# Shaping a minibinder for a PTS sugar transporter subunit

Our target is subunit IIA of a PTS sugar transporter from Bacillota. The site is a patch of strands, rich in nonpolar side chains and bordered by loops and helices.

Target sequence: MGFFKKKKKEGEIKAFATGDIIALKDVKDQMFSAGLMGQGIAIESDDGKFYSPVNGTITMLFPTKHALGIKSDDGYELLLHIGVDTVGLKGEGFTAFVQDGQKVSEGDALIQADLEFIRSKGLETSAILCVTEPREPEITFTTEERVYAARDVVATIKLS

Starting binder, a helical protein of 64 residues: SPSASRLDYFYLWDLTELIRYLEEEEEEGEDLDEEEREEIEDFKEEAKELKAKLEEKIRRAEEQ

A model of the two together, with the target as the first chain:
Amino acid sequence: MGFFKKKKKEGEIKAFATGDIIALKDVKDQMFSAGLMGQGIAIESDDGKFYSPVNGTITMLFPTKHALGIKSDDGYELLLHIGVDTVGLKGEGFTAFVQDGQKVSEGDALIQADLEFIRSKGLETSAILCVTEPREPEITFTTEERVYAARDVVATIKLS
Amino acid sequence: SPSASRLDYFYLWDLTELIRYLEEEEEEGEDLDEEEREEIEDFKEEAKELKAKLEEKIRRAEEQ
């Protein structure tokens, strides 16, 4: 007799980096911290390696490779934004492993950022994940202070 | 919904910032050689093309 498997009625969003959780309100960018891009959470990465938090499709890799969008297989949209004001680095310090339209599984490598380089330019390295659509989702965020990429759940979103 | 998403507006904003930053570098970059100037111009052209495509996507979504 096997375990009864509970039918999943919520979407899990896995940690997109290994490191320390930062509440969205504490991100040093008012557009994000005031919730203008949606509810979210941030991670101060240990190593600058960023992974897909969901199964989905890359909607757009920004030309400077500091940000990208993901449409989850469950239909919600995410923005992954690495650092604050990092568009100004014009792509220096960022390497992407994905492209527009690429299907990804949770835990797939997306971007590597040179955190030492970014900090040397005086910029914050907080990596921010926002749920950009739908506009008013019901989400529960982790209370852990530290998470491991692709292993720990950082948020659970109710699916309609 | 076929309407433009919050992500579409973020991309538009961030592309606008990228273009402005590249223009500032051209204007203030006294030490840029010809190759560096060409690289900035090529990147700026790429960003403008993406911005124009995105503006059209948003316009169509707002018109139905």
């Amino acid at each position: 007799m096997g375990f009864f498997k509970k039918k999943k009625k919520e979407g899990e969003i896995k940690a997109f980096a290994t490191g320390d959780i930062i509440a969205l309100k504490d991100v040093k960018d008012q557009m994000f911290s005031a919730g203008l891009m949606g509810q979210g959470i941030a991670i101060e990465s240990d190593d600058g390696k960023f992974y897909s938090p969901v199964n989905g499709t890359i909607t757009m890799l920004f030309p400077t490779k500091h940000a990208l969008g993901i449409k989850s297989d469950d239909g919600y949209e995410l923005l992954l934004h690495i650092g604050v004001d990092t568009v100004g680095l014009k792509g220096e310090g960022f390497t992407a492993f994905v492209q527009d339209g690429q299907k990804v599984s949770e835990g797939d490598a997306l971007i590597q950022a040179d955190l030492e380089f970014i900090r040397s330019k005086g910029l914050e390295t907080s990596a921010i994940l926002c749920v950009t659509e739908p506009r008013e989702p019901e989400i529960t965020f982790t209370t852990e202070e530290r998470v491991y990429a692709a292993r720990d759940v950082v948020a659970t979103i109710k699916l309609s | 919904s076929p309407s433009a998403s919050r992500l579409d507006y973020f991309y538009l904003w961030d592309l606008t910032e990228l273009i402005r930053y590249l223009e500032e570098e051209e204007e203030e970059g006294e030490d840029l050689d010809e190759e560096e100037r060409e690289e900035i111009e090529d990147f700026k052209e790429e960003a403008k093309e993406l911005k124009a495509k995105l503006e059209e996507k948003i316009r169509r979504a707002e018109e139905q």

Every structure and binding effect here is inferred by computation, not measured. Each round mutates the template, meaning the best binder so far.

## Leucine 22 to valine

Does leucine 22 to valine bring stronger binding than the template's? No, predicted binding weakens greatly. Either residue, on the binder's first helix, touches target Lys90, but binder Tyr21 trades that lysine for target Val87. Valine's shorter reach and poorer fit to helices may matter; the contacts alone hardly explain so large a loss.

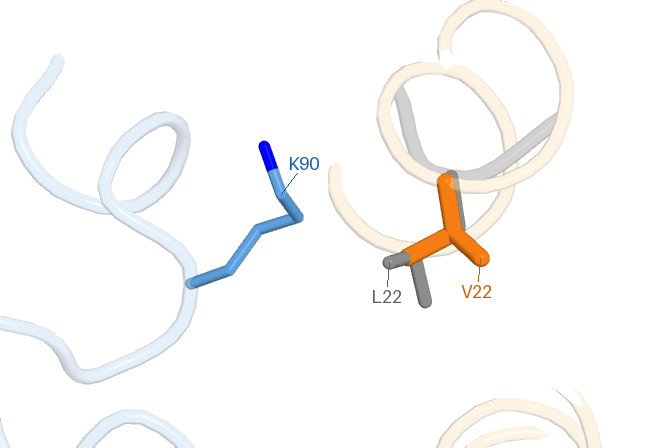
Leucine 22 to valine beside Lys90, with the old side chain gray, the new one orange and target residues blue. Here and below, any dashes link polar atoms that lie close in one sampled model; the description keeps to bonds found in a majority of the models.

## Arginine 6 to glutamate

Up, down or flat: where does arginine 6 to glutamate send predicted binding? Far down. Early in the first helix, arginine lies against target Met37, Thr132 and Arg135 and hydrogen-bonds to the target backbone. Glutamate contacts only Arg135, and its new salt bridge there apparently cannot repay the losses.

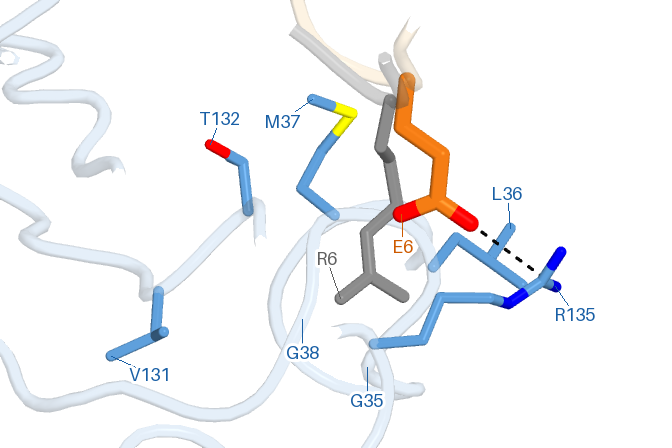
Arginine 6 to glutamate, with target Met37, Val131, Thr132 and Arg135.

## Serine 5 to tyrosine, tyrosine 11 to isoleucine, tyrosine 21 to asparagine

A colleague expects poorer binding from serine 5 to tyrosine, tyrosine 11 to isoleucine and tyrosine 21 to asparagine. Does the prediction agree? Yes, by a wide margin. The original residues touch target Glu133, Met60 and Lys90 respectively, among others. The variant cannot be placed reliably on the target, and no single mutation can be blamed.

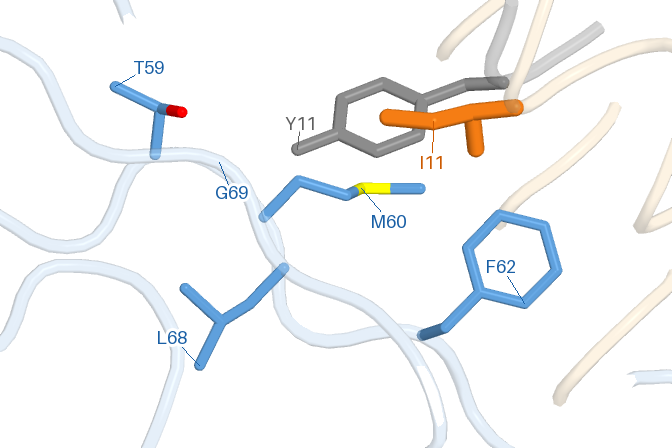
Tyrosine 11 to isoleucine, with target Met60, Phe62 and Gly69.

## Leucine 18 to asparagine, tyrosine 21 to arginine, leucine 22 to asparagine

Do leucine 18 to asparagine, tyrosine 21 to arginine and leucine 22 to asparagine help, or are they a liability? Together, a severe predicted liability. No trustworthy bound arrangement emerges. Polar replacements plausibly undo the packing against target Thr64, Gly88 and Lys90.

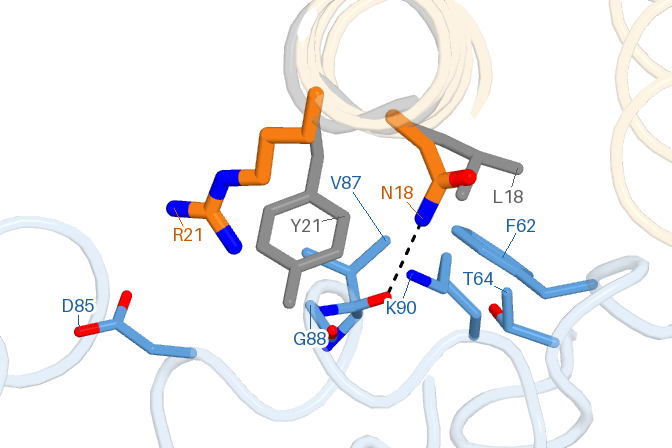
Leucine 18 to asparagine and tyrosine 21 to arginine, with target Thr64, Gly88 and Lys90.

## Tyrosine 21 to arginine

Does tyrosine 21 to arginine alone strengthen binding? No, modelled binding weakens. Arginine still touches target Gly88 but loses Lys90. An aromatic ring probably lies along a lysine more comfortably than another positive charge does.

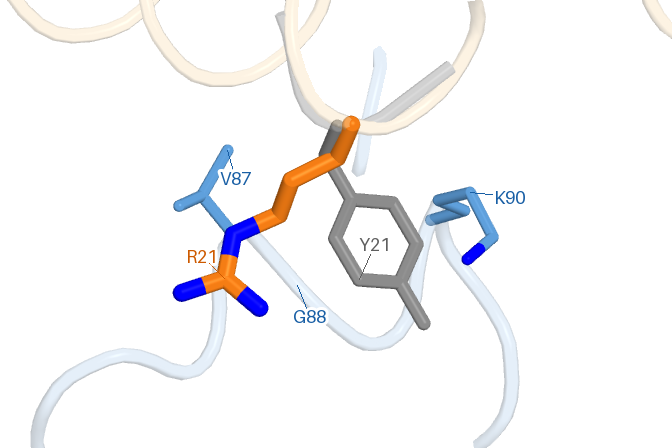
Tyrosine 21 to arginine, with target Val87, Gly88 and Lys90.

## Arginine 6 to tyrosine

Does computed binding rise, fall or hold with arginine 6 to tyrosine? It falls. Tyrosine preserves the packing against target Met37, Thr132 and Arg135, but the hydrogen bonds disappear, as does binder Ser5's contact with target Glu133. Glutamate loses these too, suggesting that bulk alone is insufficient here.

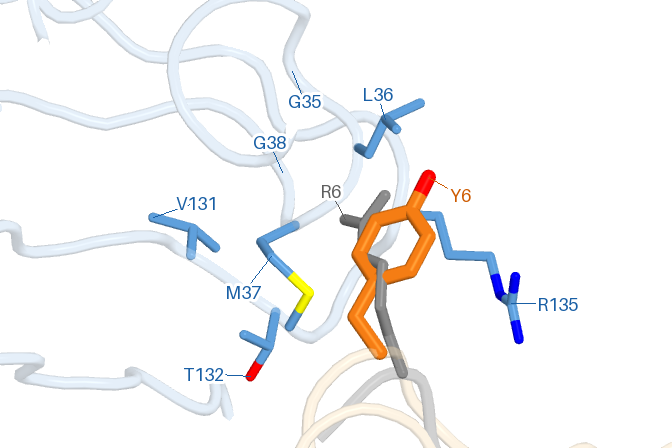
Arginine 6 to tyrosine, with target Met37, Val131, Thr132 and Arg135.

## Glutamate 46 to aspartate

Is it true that glutamate 46 to aspartate weakens binding? No, predicted binding is comparable, and the template stays. This second-helix glutamate only grazes target Pro63, so aspartate gives up little by falling short.

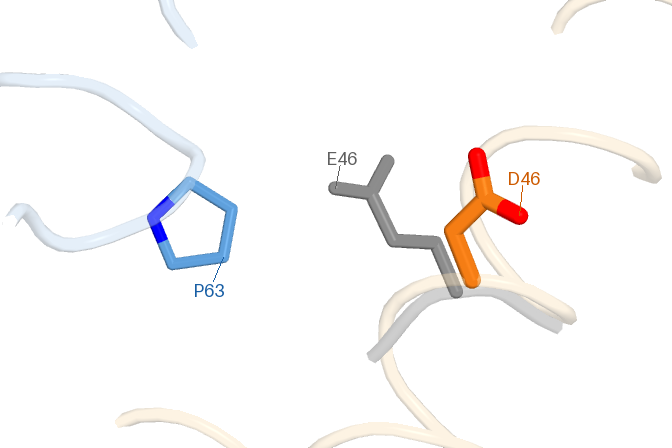
Glutamate 46 to aspartate, with target Pro63.

## Glutamate 25 to arginine

Is glutamate 25 to arginine an improvement or a liability? Neither; it is predicted to be neutral and is not kept. The salt bridge to target Lys90 goes, along with binder Tyr11's hydrogen bonds. New packing by binder Leu7 on target Met60, and binder Phe10 on target Phe32 and Phe62, may compensate.

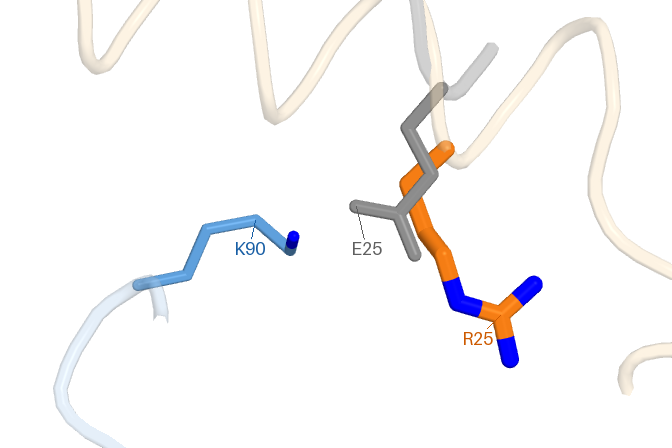
Glutamate 25 to arginine, with target Lys90.

## Aspartate 14 to glutamine

Does aspartate 14 to glutamine bring stronger binding? Yes, stronger binding is predicted, and this becomes the template. Midway along the first helix, both residues touch target Phe62 and Val87 and hydrogen-bond to His66. Now binder Phe10 also reaches target Phe32, and binder Trp13 meets target Met31. A neutral amide may suit these nonpolar surroundings better, being cheaper to bury than a charge.

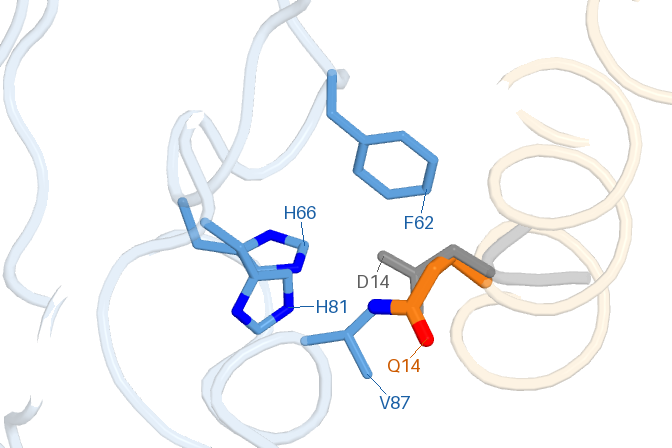
Aspartate 14 to glutamine, with target Phe62, His66, His81 and Val87.

## Leucine 18 to lysine, leucine 22 to tyrosine, leucine 50 to valine

Up, down or flat for leucine 18 to lysine, leucine 22 to tyrosine and leucine 50 to valine? Predicted binding goes down. The leucines cover target Thr64, Lys90 and Pro63; among their replacements, only Lys18 holds a steady contact, with target Val87. The binder shifts, and its Arg6 loses packing. We cannot separate the mutations' contributions.

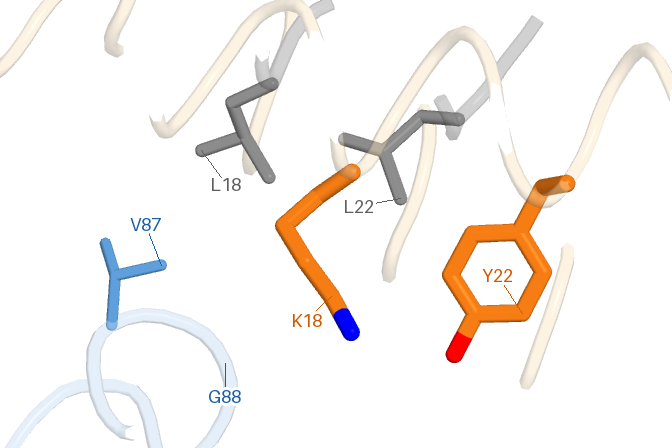
Leucine 18 to lysine and leucine 22 to tyrosine near target Val87 and Gly88, with the old binder laid onto the new pose.

## Glutamate 17 to aspartate

Would you agree with a colleague that glutamate 17 to aspartate binds more poorly? The prediction says no: binding is comparable, so glutamate stays. Either residue merely brushes target Val87, and added packing by binder Tyr21 and Leu50 brings no evident benefit.

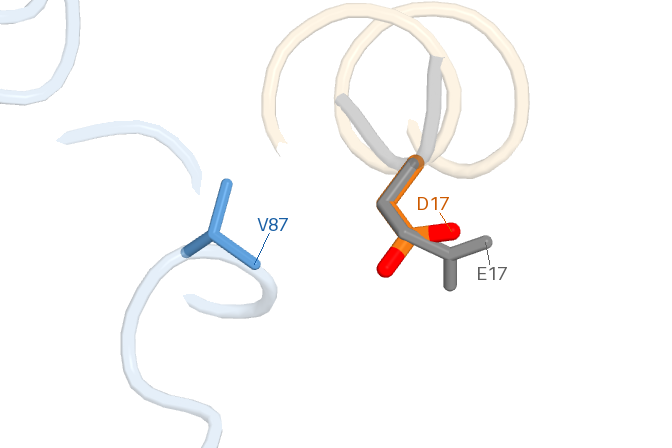
Glutamate 17 to aspartate, with target Val87.

## Leucine 18 to histidine

Does leucine 18 to histidine help or hurt? It hurts predicted binding badly. Histidine still touches target Thr64 and Lys90, but binder Glu25 loses its salt bridge, and binder Phe43 leaves target Pro63 and Thr64. The more polar ring seems to unsettle its neighbours.

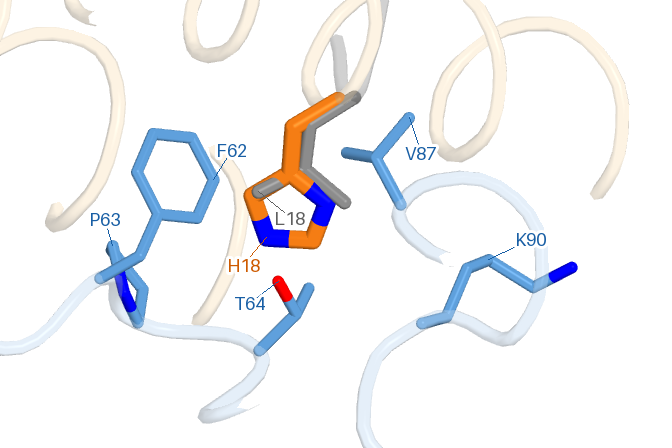
Leucine 18 to histidine, with target Pro63, Thr64 and Lys90.

## Glutamate 45 to alanine

Does glutamate 45 to alanine tighten binding? No; computed binding roughly matches the template, which stays. Neither side chain at this second-helix position steadily touches the target.

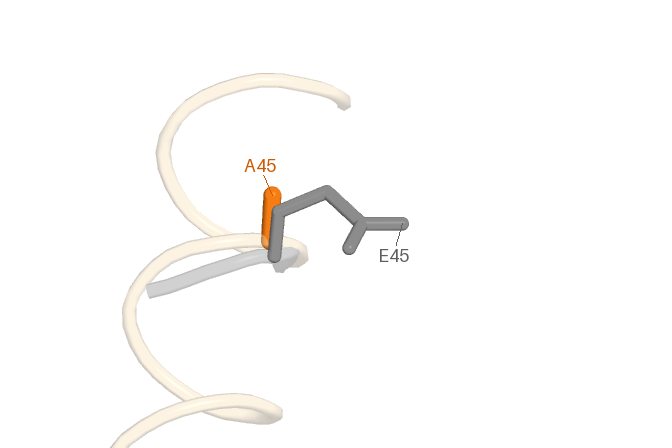
Glutamate 45 to alanine, with no target residue close enough to draw.

## Leucine 7 to valine

Up, down or flat with leucine 7 to valine? Flat, as modelled, so leucine remains. Valine keeps target Leu79 and exchanges Glu77 for Thr132, suggesting that either aliphatic side chain serves.

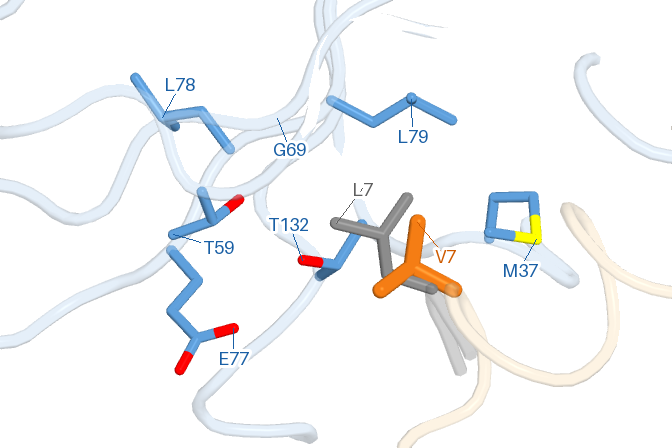
Leucine 7 to valine, with target Glu77, Leu79 and Thr132.

## Phenylalanine 10 to methionine

Someone suspects that phenylalanine 10 to methionine weakens binding. Does it? No, expected binding is similar, and the template is unchanged. Methionine retains target Met31, Met37 and Leu79 but loses Phe32 and His81. A new hydrogen bond from binder Gln14 to that histidine may offset the loss.

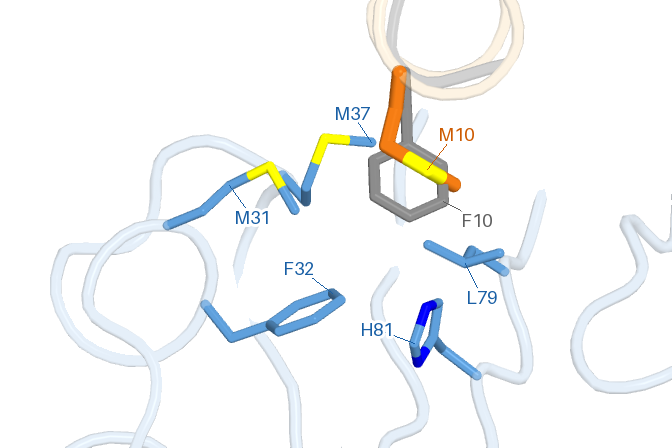
Phenylalanine 10 to methionine, with target Met31, Phe32, Met37, Leu79 and His81.

## Serine 5 to alanine, tyrosine 11 to phenylalanine, leucine 15 to phenylalanine

Are serine 5 to alanine, tyrosine 11 to phenylalanine and leucine 15 to phenylalanine an improvement or a liability? They improve predicted binding, and all are kept. Binder Ala5 loses serine's hydrogen bond to target Glu77. Binder Phe11 gives up hydrogen bonds to the backbone of target Met60 and Gly69 but gains Leu68 and Leu79. Binder Phe15 adds target Met60 to Phe62 and Pro63. Broader nonpolar packing may outweigh the lost bonds, though the credit belongs to the set.

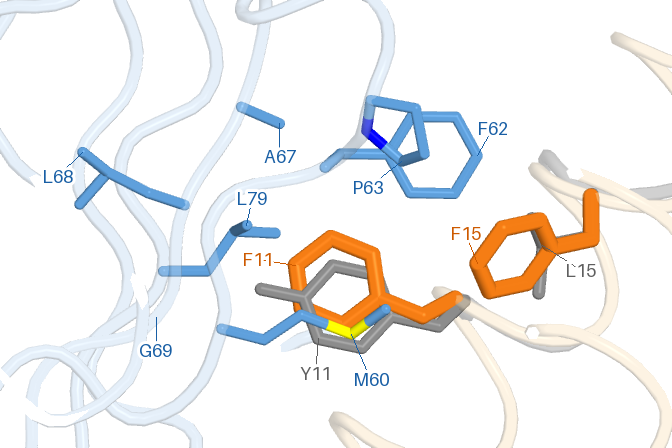
Tyrosine 11 to phenylalanine and leucine 15 to phenylalanine, with target Met60, Phe62, Pro63, Leu68 and Leu79.

## What this target wants

The best design overall: SPSAARLDYFFLWQFTELIRYLEEEEEEGEDLDEEEREEIEDFKEEAKELKAKLEEKIRRAEEQ

It carries Ala5, Phe11, Gln14 and Phe15, has a confidently modelled interface, and is predicted to bind far better than the starting binder.

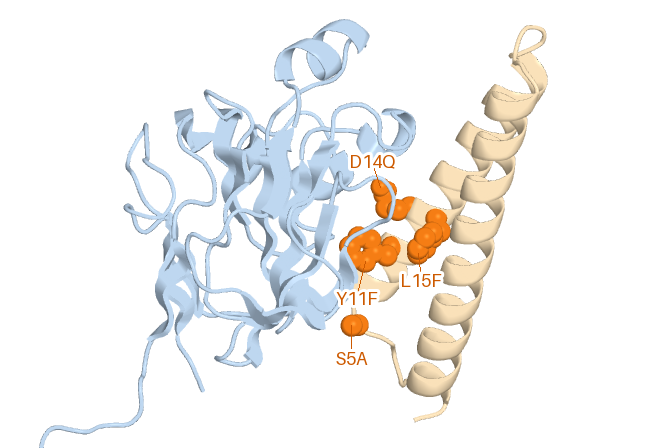
The final complex, with the target pale blue, the binder pale orange and side chains that differ from the start as orange spheres.

The predictions favor a nonpolar helical face, with binder positions 7, 10, 11 and 15 covering target Met31, Met37, Met60, Phe62 and Leu79. Valine is tolerated at 7 and methionine at 10, while the phenylalanines at 11 and 15 are supported only in combination with Ala5. Beside that face, they favor binder Arg6 hydrogen-bonding to the target backbone, and neutral Gln14 meeting target His66.

Around target Thr64 and Lys90, they favor keeping binder Leu18, Tyr21 and Leu22, with Phe43 alongside. They argue against polar replacements in that cluster, valine at 22, and trading Arg6's hydrogen bonds for a salt bridge. The binder's glutamates at 17, 25, 45 and 46 appear more forgiving, at least of the mutations tried.